# Substitutions in a nanobody against a bacterial Hpt domain-containing protein

Target sequence: MDFSVPAQRLGLEIEEYIDLIELFLETSETDISGMEKAAVVSDYAALAERSHSLKGSSGNLGLNEIYEKAKQIEANARNNSLEGLDNLLLHIKQQVVAITDSVKAQA

Starting nanobody, numbered sequentially along the chain: QVQLQESGGGLVQAGGSLRLSCAASGNIGSIAAMGWYRQAPGKEREFVAGIYSRYTDYADSVKGRFTISRDNAKNTVYLQMNSLKPEDTAVYYCAARPYNSNDYYWGQGTQVTVSS

Predicted structure:
């Protein structure tokens, strides 16, 4: 993933943006684990809460693919629906891995 | 659409072990979540253990004693129950949720009885 475009759009040096990405990777682990826990027992309220958090943090960093998927999970959870959850969550996890690998390549 | 069959229940003395198995059939796609619940006489059904992808979760009362595992090739979930106590006596139910579904499917239950 090329971090220069989203860093520039936020008015950040790339090193500053990567620092924020590293914080995001930590918080996304918590949100993803919370969504997985909610998925075990169909806890719609917890799912909405964790996906809302991930939507906000990803949106603040211009991580649009994660943002849109978290937004969809949240919307469905607020309607007592798991529609698309398992696919959307899988794709979010893949995107987080890709971001992690890109951070390592920058080091 | 999904049928669940539990096995491995029975009578065991306190401190003993049992391994429950639950096989899913009637496969209409991937199973996203599987788990175990239990119901003692006069009590509400309670969560025991669950597995989603590689994530596992346990009720506090069984942590460190029970282990859930899954064989994806056989669509089977297991509950290894060690250090059993009389309070673990219950009917144990397998539950499964298909991929992208709200629907949970339940097994018929298997009796676990732990004598002192």
């Amino acid at each position: 993933m090329d971090f220069s475009v989203p860093a520039q759009r936020l008015g950040l040096e790339i090193e500053e943006y990567i620092d924020l990405i590293e914080l995001f990777l930590e918080t996304s682990e918590t949100d993803i684990s919370g969504m997985e826990k909610a998925a075990v027992v169909s806890d719609y309220a917890a799912l909405a809460e964790r996906s809302h958090s991930l939507k906000g943090s990803s949106g603040n960093l211009g991580l649009n693919e994660i943002y849109e998927k978290a937004k969809q999970i949240e919307a469905n959870a607020r309607n007592n629906s798991l529609e698309g959850l398992d696919n959307l969550l899988l794709h979010i996890k893949q995107q987080v891995v890709a971001i992690t690998d890109s951070v390592k390549a920058q080091a | 659409q999904v049928q669940l069959q539990e096995s491995g229940g029975g009578l065991v003395q306190a401190g003993g072990s049992l391994r429950l198995s639950c096989a899913a059939s009637g496969n209409i796609g991937s199973i996203a979540a599987m788990g175990w619940y239990r119901q003692a006489p006069g009590k509400e059904r309670e969560f025991v253990a669950g597995i989603y992808s590689r994530y596992t979760d346990y009720a506090d009362s069984v942590k460190g004693r029970f282990t859930i595992s899954r064989d994806n090739a056989k669509n089977t979930v297991y509950l290894q129950m060690n250090s059993l106590k009389p309070e673990d006596t219950a009917v144990y139910y397998c539950a499964a949720r298909p991929y992208n579904s709200n629907d949970y499917y339940w097994g018929q239950g298997t009796q676990v009885t732990v004598s002192s």

All structures and binding effects here are predictions from modelled interfaces, not measurements.

## Round 1: Y55V+D57E

Under Y55V+D57E, the predicted affinity moves upward, and the pair becomes the incumbent. In CDR2, Val55 keeps the tyrosine's packing against target Glu36 and Lys37 but gives up Val40. Where Asp57 only grazed Lys37, the longer Glu57 packs against both it and Val40, plausibly covering for the lost ring while bringing an acid near the lysine. In CDR3, Asn100 gains a hydrogen bond to the target's Asn87 backbone, and Arg97 loses one to that of Ala39.

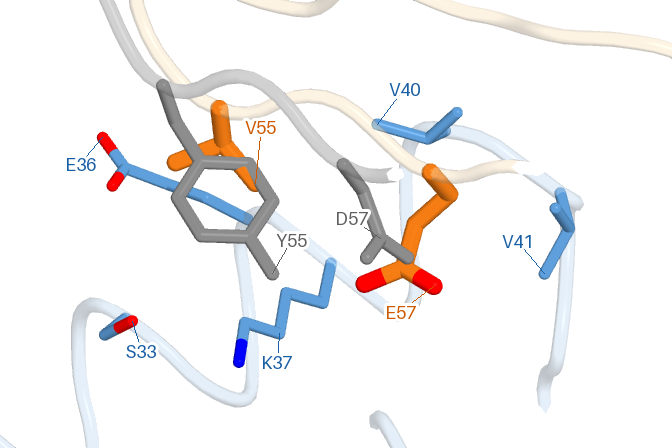
Y55V+D57E beside target Glu36, Lys37 and Val40, with old side chains gray, new ones orange and target residues blue. In every panel, a dashed line is a polar contact in that particular model; the description keeps to bonds found in a majority of the models.

## Round 2: N100P+S101K

With N100P+S101K, modelled binding drops sharply. No reliable pose emerges. The incumbent's Asn100 hydrogen-bonds to the target backbone at Gly84, Asp86 and Asn87, whereas Ser101 only brushes Leu82. Proline lacks both the side-chain amide and the backbone NH, making it the likelier cause.

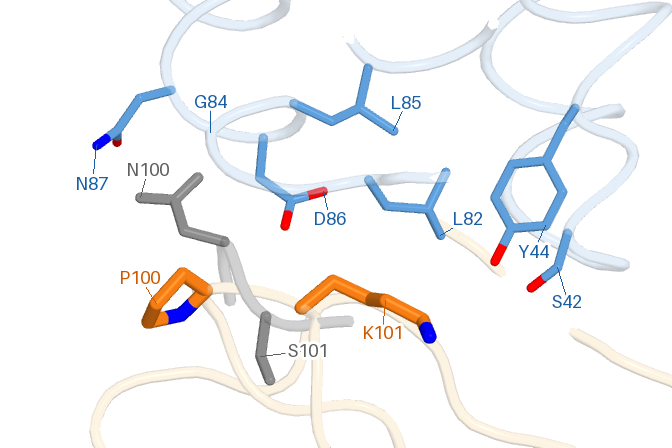
N100P+S101K overlaid on the incumbent's pose, near target Leu82, Gly84, Asp86 and Asn87.

## Round 3: Y52L+R97Y

The Y52L+R97Y change seems to hurt predicted binding badly. The nanobody cannot be placed with confidence. Tyr52 in CDR2 lies against target Glu36, Ala39, Asp86 and Leu89 and hydrogen-bonds to Asp86, while Arg97 packs on Leu82 and forms a salt bridge with the same aspartate. The pair removes both hydroxyl and charge from their places around that acid.

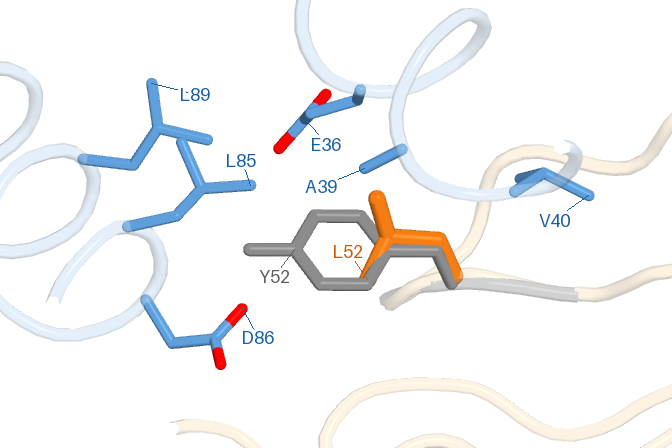
Y52L overlaid on the incumbent's pose, near target Glu36, Ala39, Asp86 and Leu89.

## Round 4: Y52E+S101G

Under Y52E+S101G, the computed affinity falls steeply. No dependable pose remains. Glutamate replaces the ring of Tyr52 with a negative charge between target Glu36 and Asp86, which may repel it. Gly101 sacrifices little contact but could loosen CDR3.

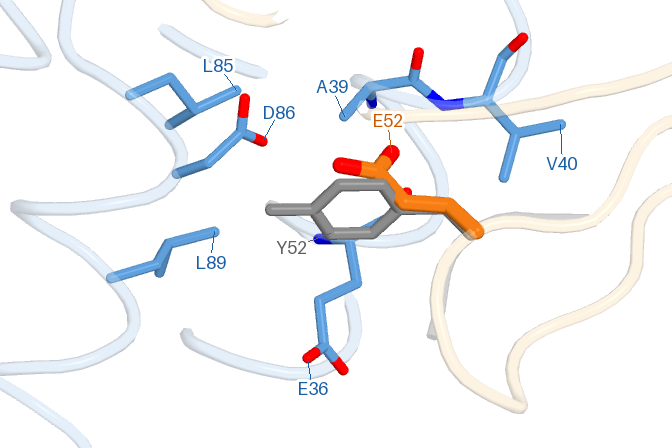
Y52E overlaid on the incumbent's pose, near target Glu36 and Asp86.

## Round 5: Y52T+R97L

With Y52T+R97L, binding is far weaker in the model. The pose is again uncertain. Threonine has a hydroxyl but is probably too short to reach target Asp86 as Tyr52 does, and leucine cannot reproduce the Arg97 salt bridge.

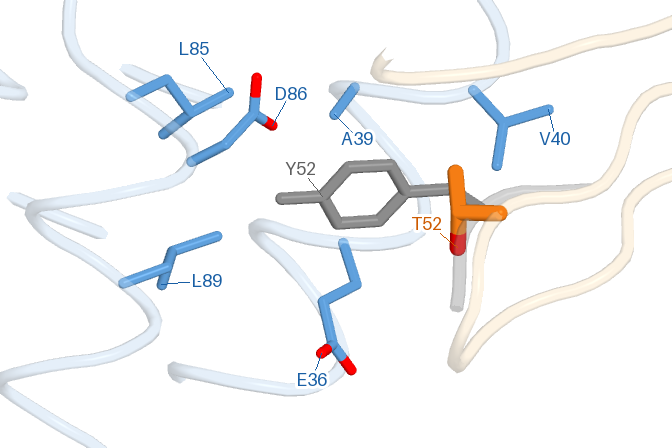
Y52T overlaid on the incumbent's pose, near target Ala39, Asp86 and Leu89.

## Round 6: A32G+Y104G

The A32G+Y104G change appears to do great harm to predicted binding. No trustworthy complex forms. Ala32 in CDR1 only skims target Asp86, while Tyr104 in CDR3 hydrogen-bonds to Ser42. Besides deleting that bond, the glycines may make both loops more flexible.

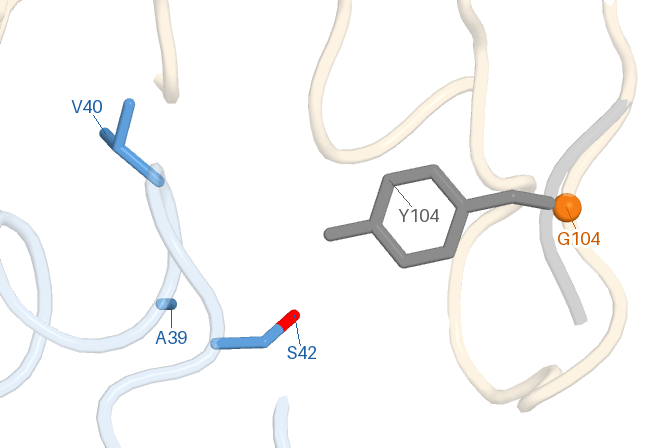
Y104G overlaid on the incumbent's pose, near target Val40 and Ser42.

## Round 7: R97K+N100W

Under R97K+N100W, the expected affinity moves far downward. The pose is unresolved. Lysine preserves the charge facing target Asp86, though not arginine's reach or forked geometry. Tryptophan puts a bulky ring where Asn100 fits against the target backbone around Gly84 and Asp86. Either could be responsible.

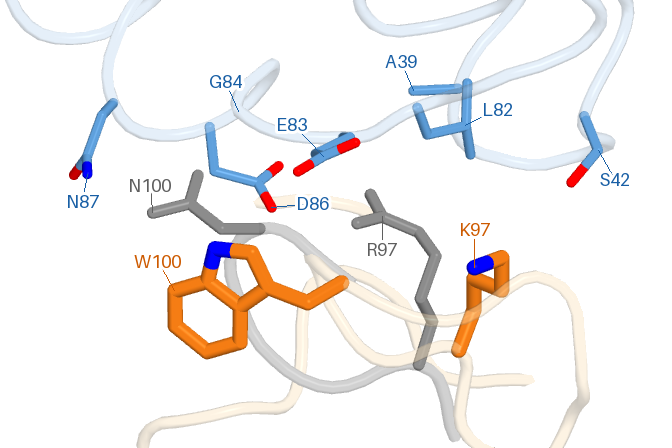
R97K+N100W overlaid on the incumbent's pose, near target Leu82, Gly84 and Asp86.

## Round 8: S53I+V55G

With S53I+V55G, modelled binding drops heavily. No convincing placement is found. Ser53 sits at the edge of target Glu36 and Lys93, a charged setting that may suit isoleucine poorly, and glycine removes the side chain with which Val55 packs on Glu36 and Lys37.

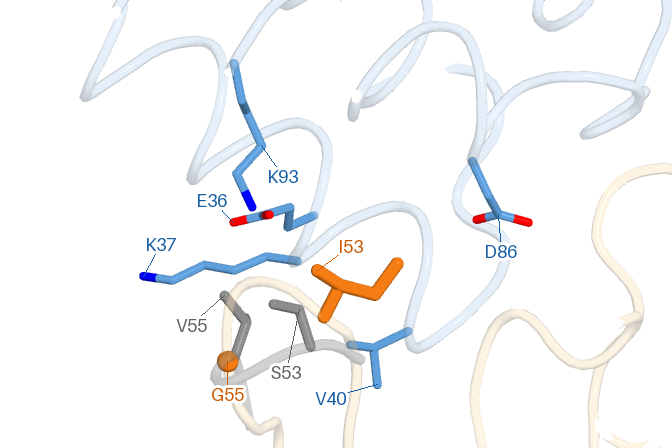
S53I+V55G overlaid on the incumbent's pose, near target Glu36, Lys37 and Lys93.

## Round 9: G50K+N100Q

The G50K+N100Q change seems very damaging to computed binding. It yields no reliable pose. Gly50 in CDR2 lies just off target Val40, perhaps leaving no room for a long, charged lysine. Glutamine keeps the amide of Asn100, but its extra methylene could misalign the bonds to the target backbone.

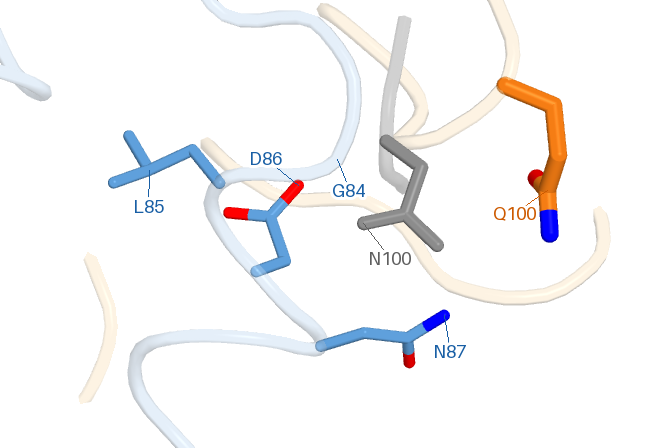
N100Q overlaid on the incumbent's pose, near target Gly84, Asp86 and Asn87.

## Round 10: Y99L+N102D

Under Y99L+N102D, the predicted affinity rises, and both CDR3 substitutions enter the incumbent. Leu99 still packs on target Asp86 but loses the tyrosine's hydrogen bonds to Asp86 and Asn87. Asp102 retains the bond to target Tyr44 and now packs on Leu82, giving up asparagine's bonds to the Asn80 and Leu82 backbone.

A carboxylate is a good acceptor for a tyrosine hydroxyl, which may help. So may the neighbours: Arg97 regains its bond to the target's Ala39 backbone, and Asn100 adds one to that of Leu85.

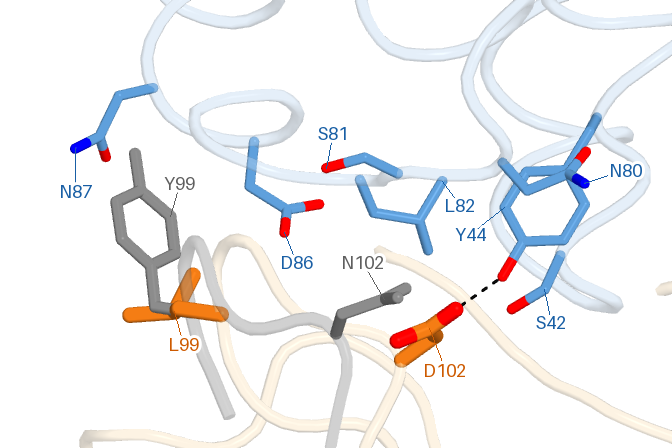
Y99L+N102D beside target Tyr44, Leu82, Asp86 and Asn87.

## Round 11: E57S+D102T

With E57S+D102T, modelled binding falls a long way. Ser57 loses glutamate's packing on target Lys37 and only grazes Val40. Thr102 stays against Leu82 but no longer bonds to Tyr44. Tyr52 also loses packing on target Val40 and Asp86, and Arg97 its bond to Ala39. New hydrogen bonds from Asn100 and Tyr104 apparently fail to compensate.

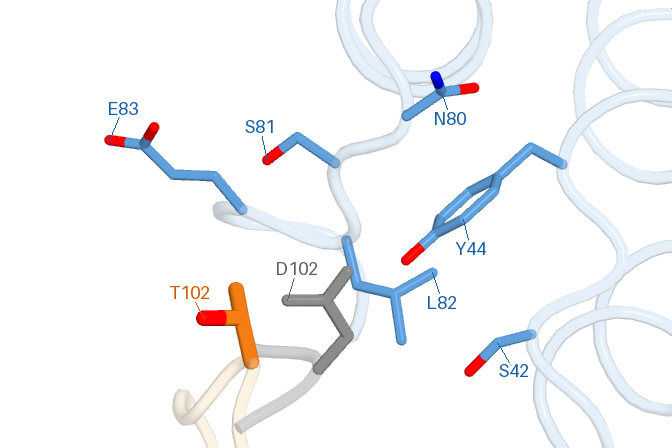
D102T beside target Tyr44 and Leu82.

## Round 12: N100D+D102P

The N100D+D102P change looks severely harmful to predicted binding. No credible pose survives. Aspartate matches the shape of Asn100, but its side chain cannot donate hydrogen bonds and brings negative charge near target Asp86. Proline cannot bond to target Tyr44 as Asp102 does, and may distort the loop.

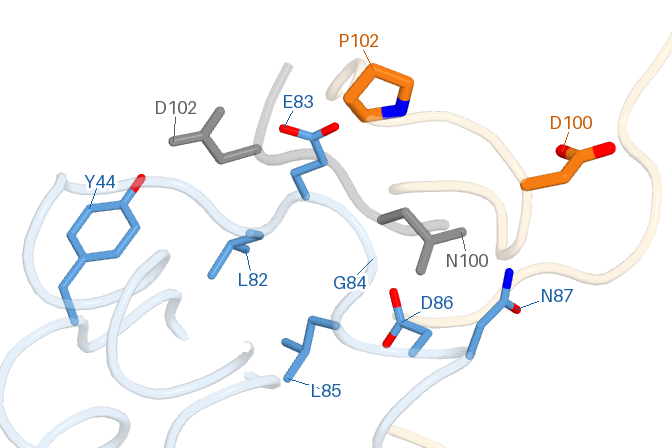
N100D+D102P overlaid on the incumbent's pose, near target Tyr44, Leu82 and Asp86.

## Round 13: Y52L+Y104V

Under Y52L+Y104V, the computed affinity moves downward. Leu52 keeps contact with target Ala39 and Val40 but loses Glu36, Leu89 and the hydrogen bond to Asp86. Val104 forfeits the bond to Ser42 and makes no lasting contact. Since a pose persists with Leu52 here, the collapse in round 3 probably owed something to R97Y.

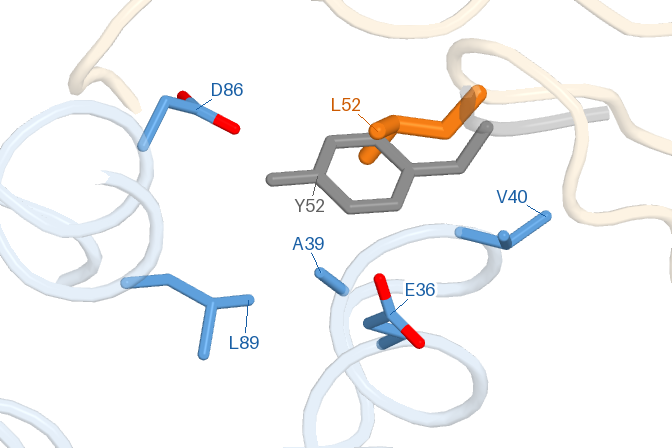
Y52L beside target Ala39, Val40, Asp86 and Leu89.

## Round 14: R97I+P98R

With R97I+P98R, binding drops markedly in the model. The complex is not confidently placed. Isoleucine can supply neither the salt bridge to target Asp86 nor arginine's bond to the Ala39 backbone. An arginine one position along, where Pro98 only brushed Asp86, does not rescue the pair, suggesting that the charge needs precise placement.

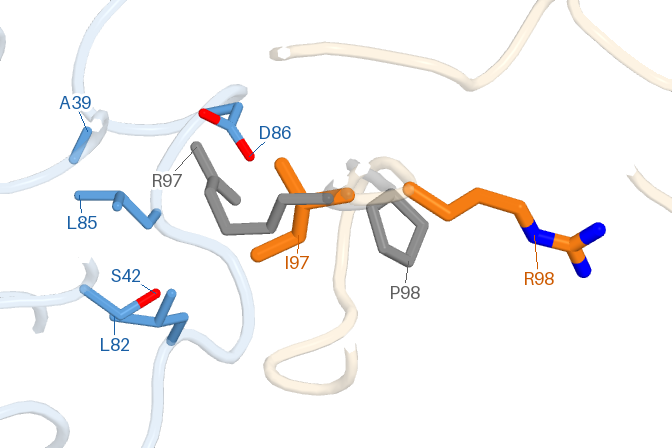
R97I+P98R overlaid on the incumbent's pose, near target Ala39, Leu82 and Asp86.

## Round 15: G50A+Y104H

The G50A+Y104H change seems to hurt predicted binding. The methyl of Ala50 turns a glancing contact with target Val40 into packing. However, the shorter His104 loses tyrosine's bond to Ser42 and has no stable partner, and Arg97 lets go of the Ala39 backbone. These losses may outweigh the added packing.

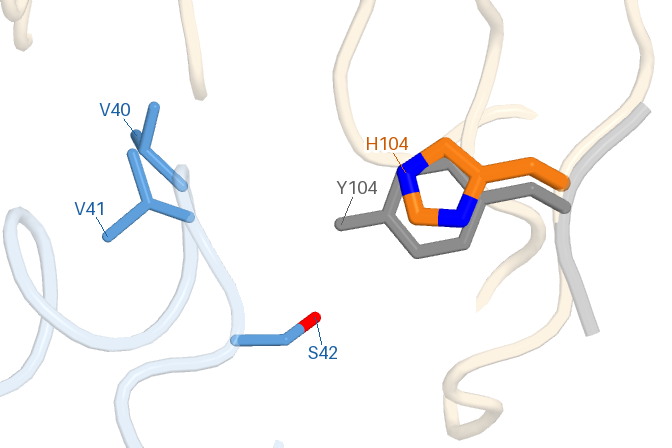
Y104H near target Val40, Val41 and Ser42.

## Round 16: I51M+S101M

Under I51M+S101M, the expected affinity declines steeply. Before and after, position 51 in CDR2 only skims target Val40, and position 101 only skims Leu82. The contacts do not explain the loss.

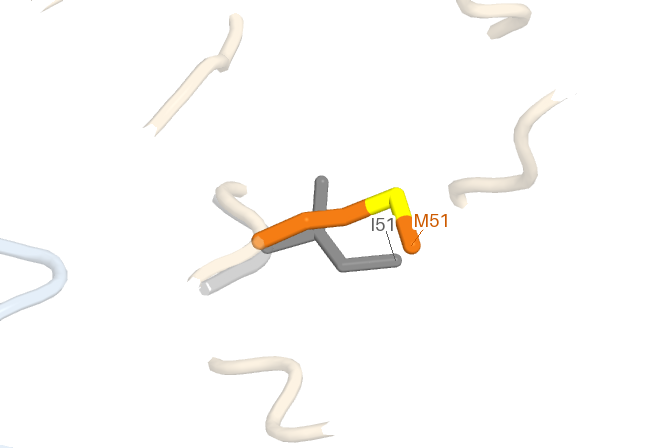
I51M, with no target residue close enough to be drawn.

## Round 17: A33F+Y104T

With A33F+Y104T, modelled binding drops greatly. The nanobody adopts a different pose, in which Phe33 of CDR1 packs on target Glu36, Lys37 and Val40, and Thr104 rests on Val40 instead of bonding to Ser42. Ala33 only grazed target Ala39, so the ring may be too large for the previous arrangement.

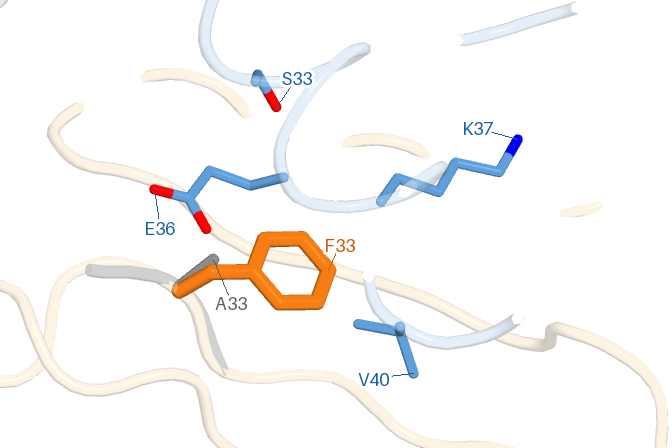
A33F near target Glu36, Lys37 and Val40, with the old binder laid onto the new pose.

## Round 18: G50D+D102H

The G50D+D102H change appears highly detrimental to computed binding. No firm pose results. Asp50 would place a charge beside the nonpolar target Val40, while His102 replaces the carboxylate that bonds to Tyr44 with a bulkier ring next to Leu82.

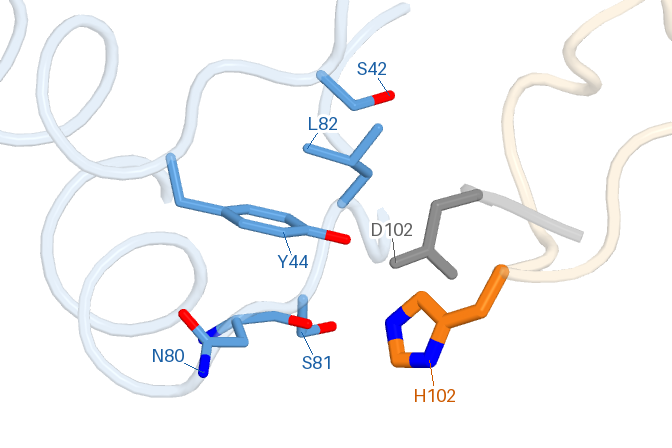
D102H overlaid on the incumbent's pose, near target Tyr44 and Leu82.

## Round 19: R54T+P98V

Under R54T+P98V, the predicted affinity moves upward, and the pair is kept. Position 54 in CDR2 has no persistent target contact with either residue, and Val98, like the proline, only brushes Asp86. Asn100 gains a main-chain hydrogen bond with target Gly84 and packing on Asn87, losing its bond to Leu85, while Tyr52 loses packing on Val40. The benefit is presumably indirect, perhaps because replacing proline lets CDR3 settle differently.

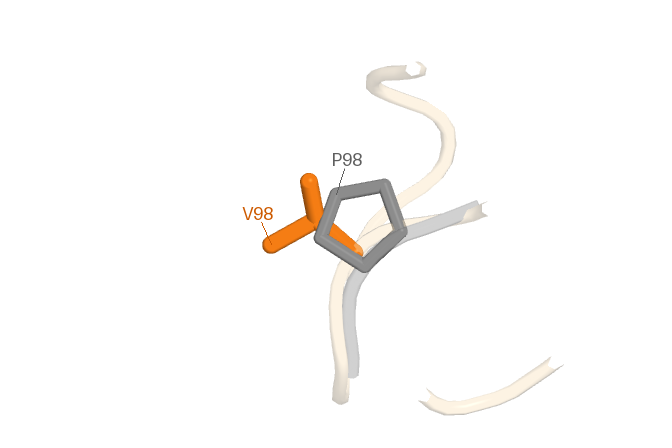
P98V, with no target residue close enough to be drawn.

## The final design

The best design combines Y55V+D57E, Y99L+N102D and R54T+P98V. It has a confidently modelled interface and is predicted to bind far better than the starting nanobody. Because the substitutions arrived in pairs, none can be credited alone.

Final sequence: QVQLQESGGGLVQAGGSLRLSCAASGNIGSIAAMGWYRQAPGKEREFVAGIYSTVTEYADSVKGRFTISRDNAKNTVYLQMNSLKPEDTAVYYCAARVLNSDDYYWGQGTQVTVSS

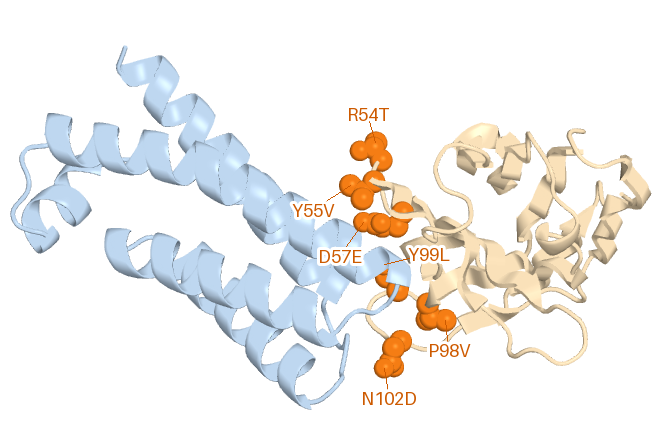
The whole final complex, with the target pale blue, the binder pale orange and side chains that differ from the start as orange spheres.

## What the target wants from a binder

The predictions favor a binder organized around target Asp86, with Arg97 supplying a salt bridge, Tyr52 a hydroxyl on a broad ring, and Leu99 nonpolar packing. Beside them, the short, neutral amide of Asn100 suits the target backbone from Gly84 to Asn87. A small hydrogen-bond acceptor, Asp102, is favored for target Tyr44, and the long reach of Tyr104 for Ser42. Every pair that replaces Tyr52, Arg97, Asn100 or Tyr104 lowers predicted binding.

On the target helix carrying Glu36 to Val41, the models favor a compact Val55 alongside the longer, acidic Glu57, with framework Phe47 covering target Val40 and Val41. Peripheral positions 54 and 98 accept threonine and valine together.

With the caution that all the evidence comes from pairs, the predictions argue against acids at binder positions 52 and 100, charges at 50, bulk at 33 and 100, proline at 100 or 102, and glycine in place of contacting side chains.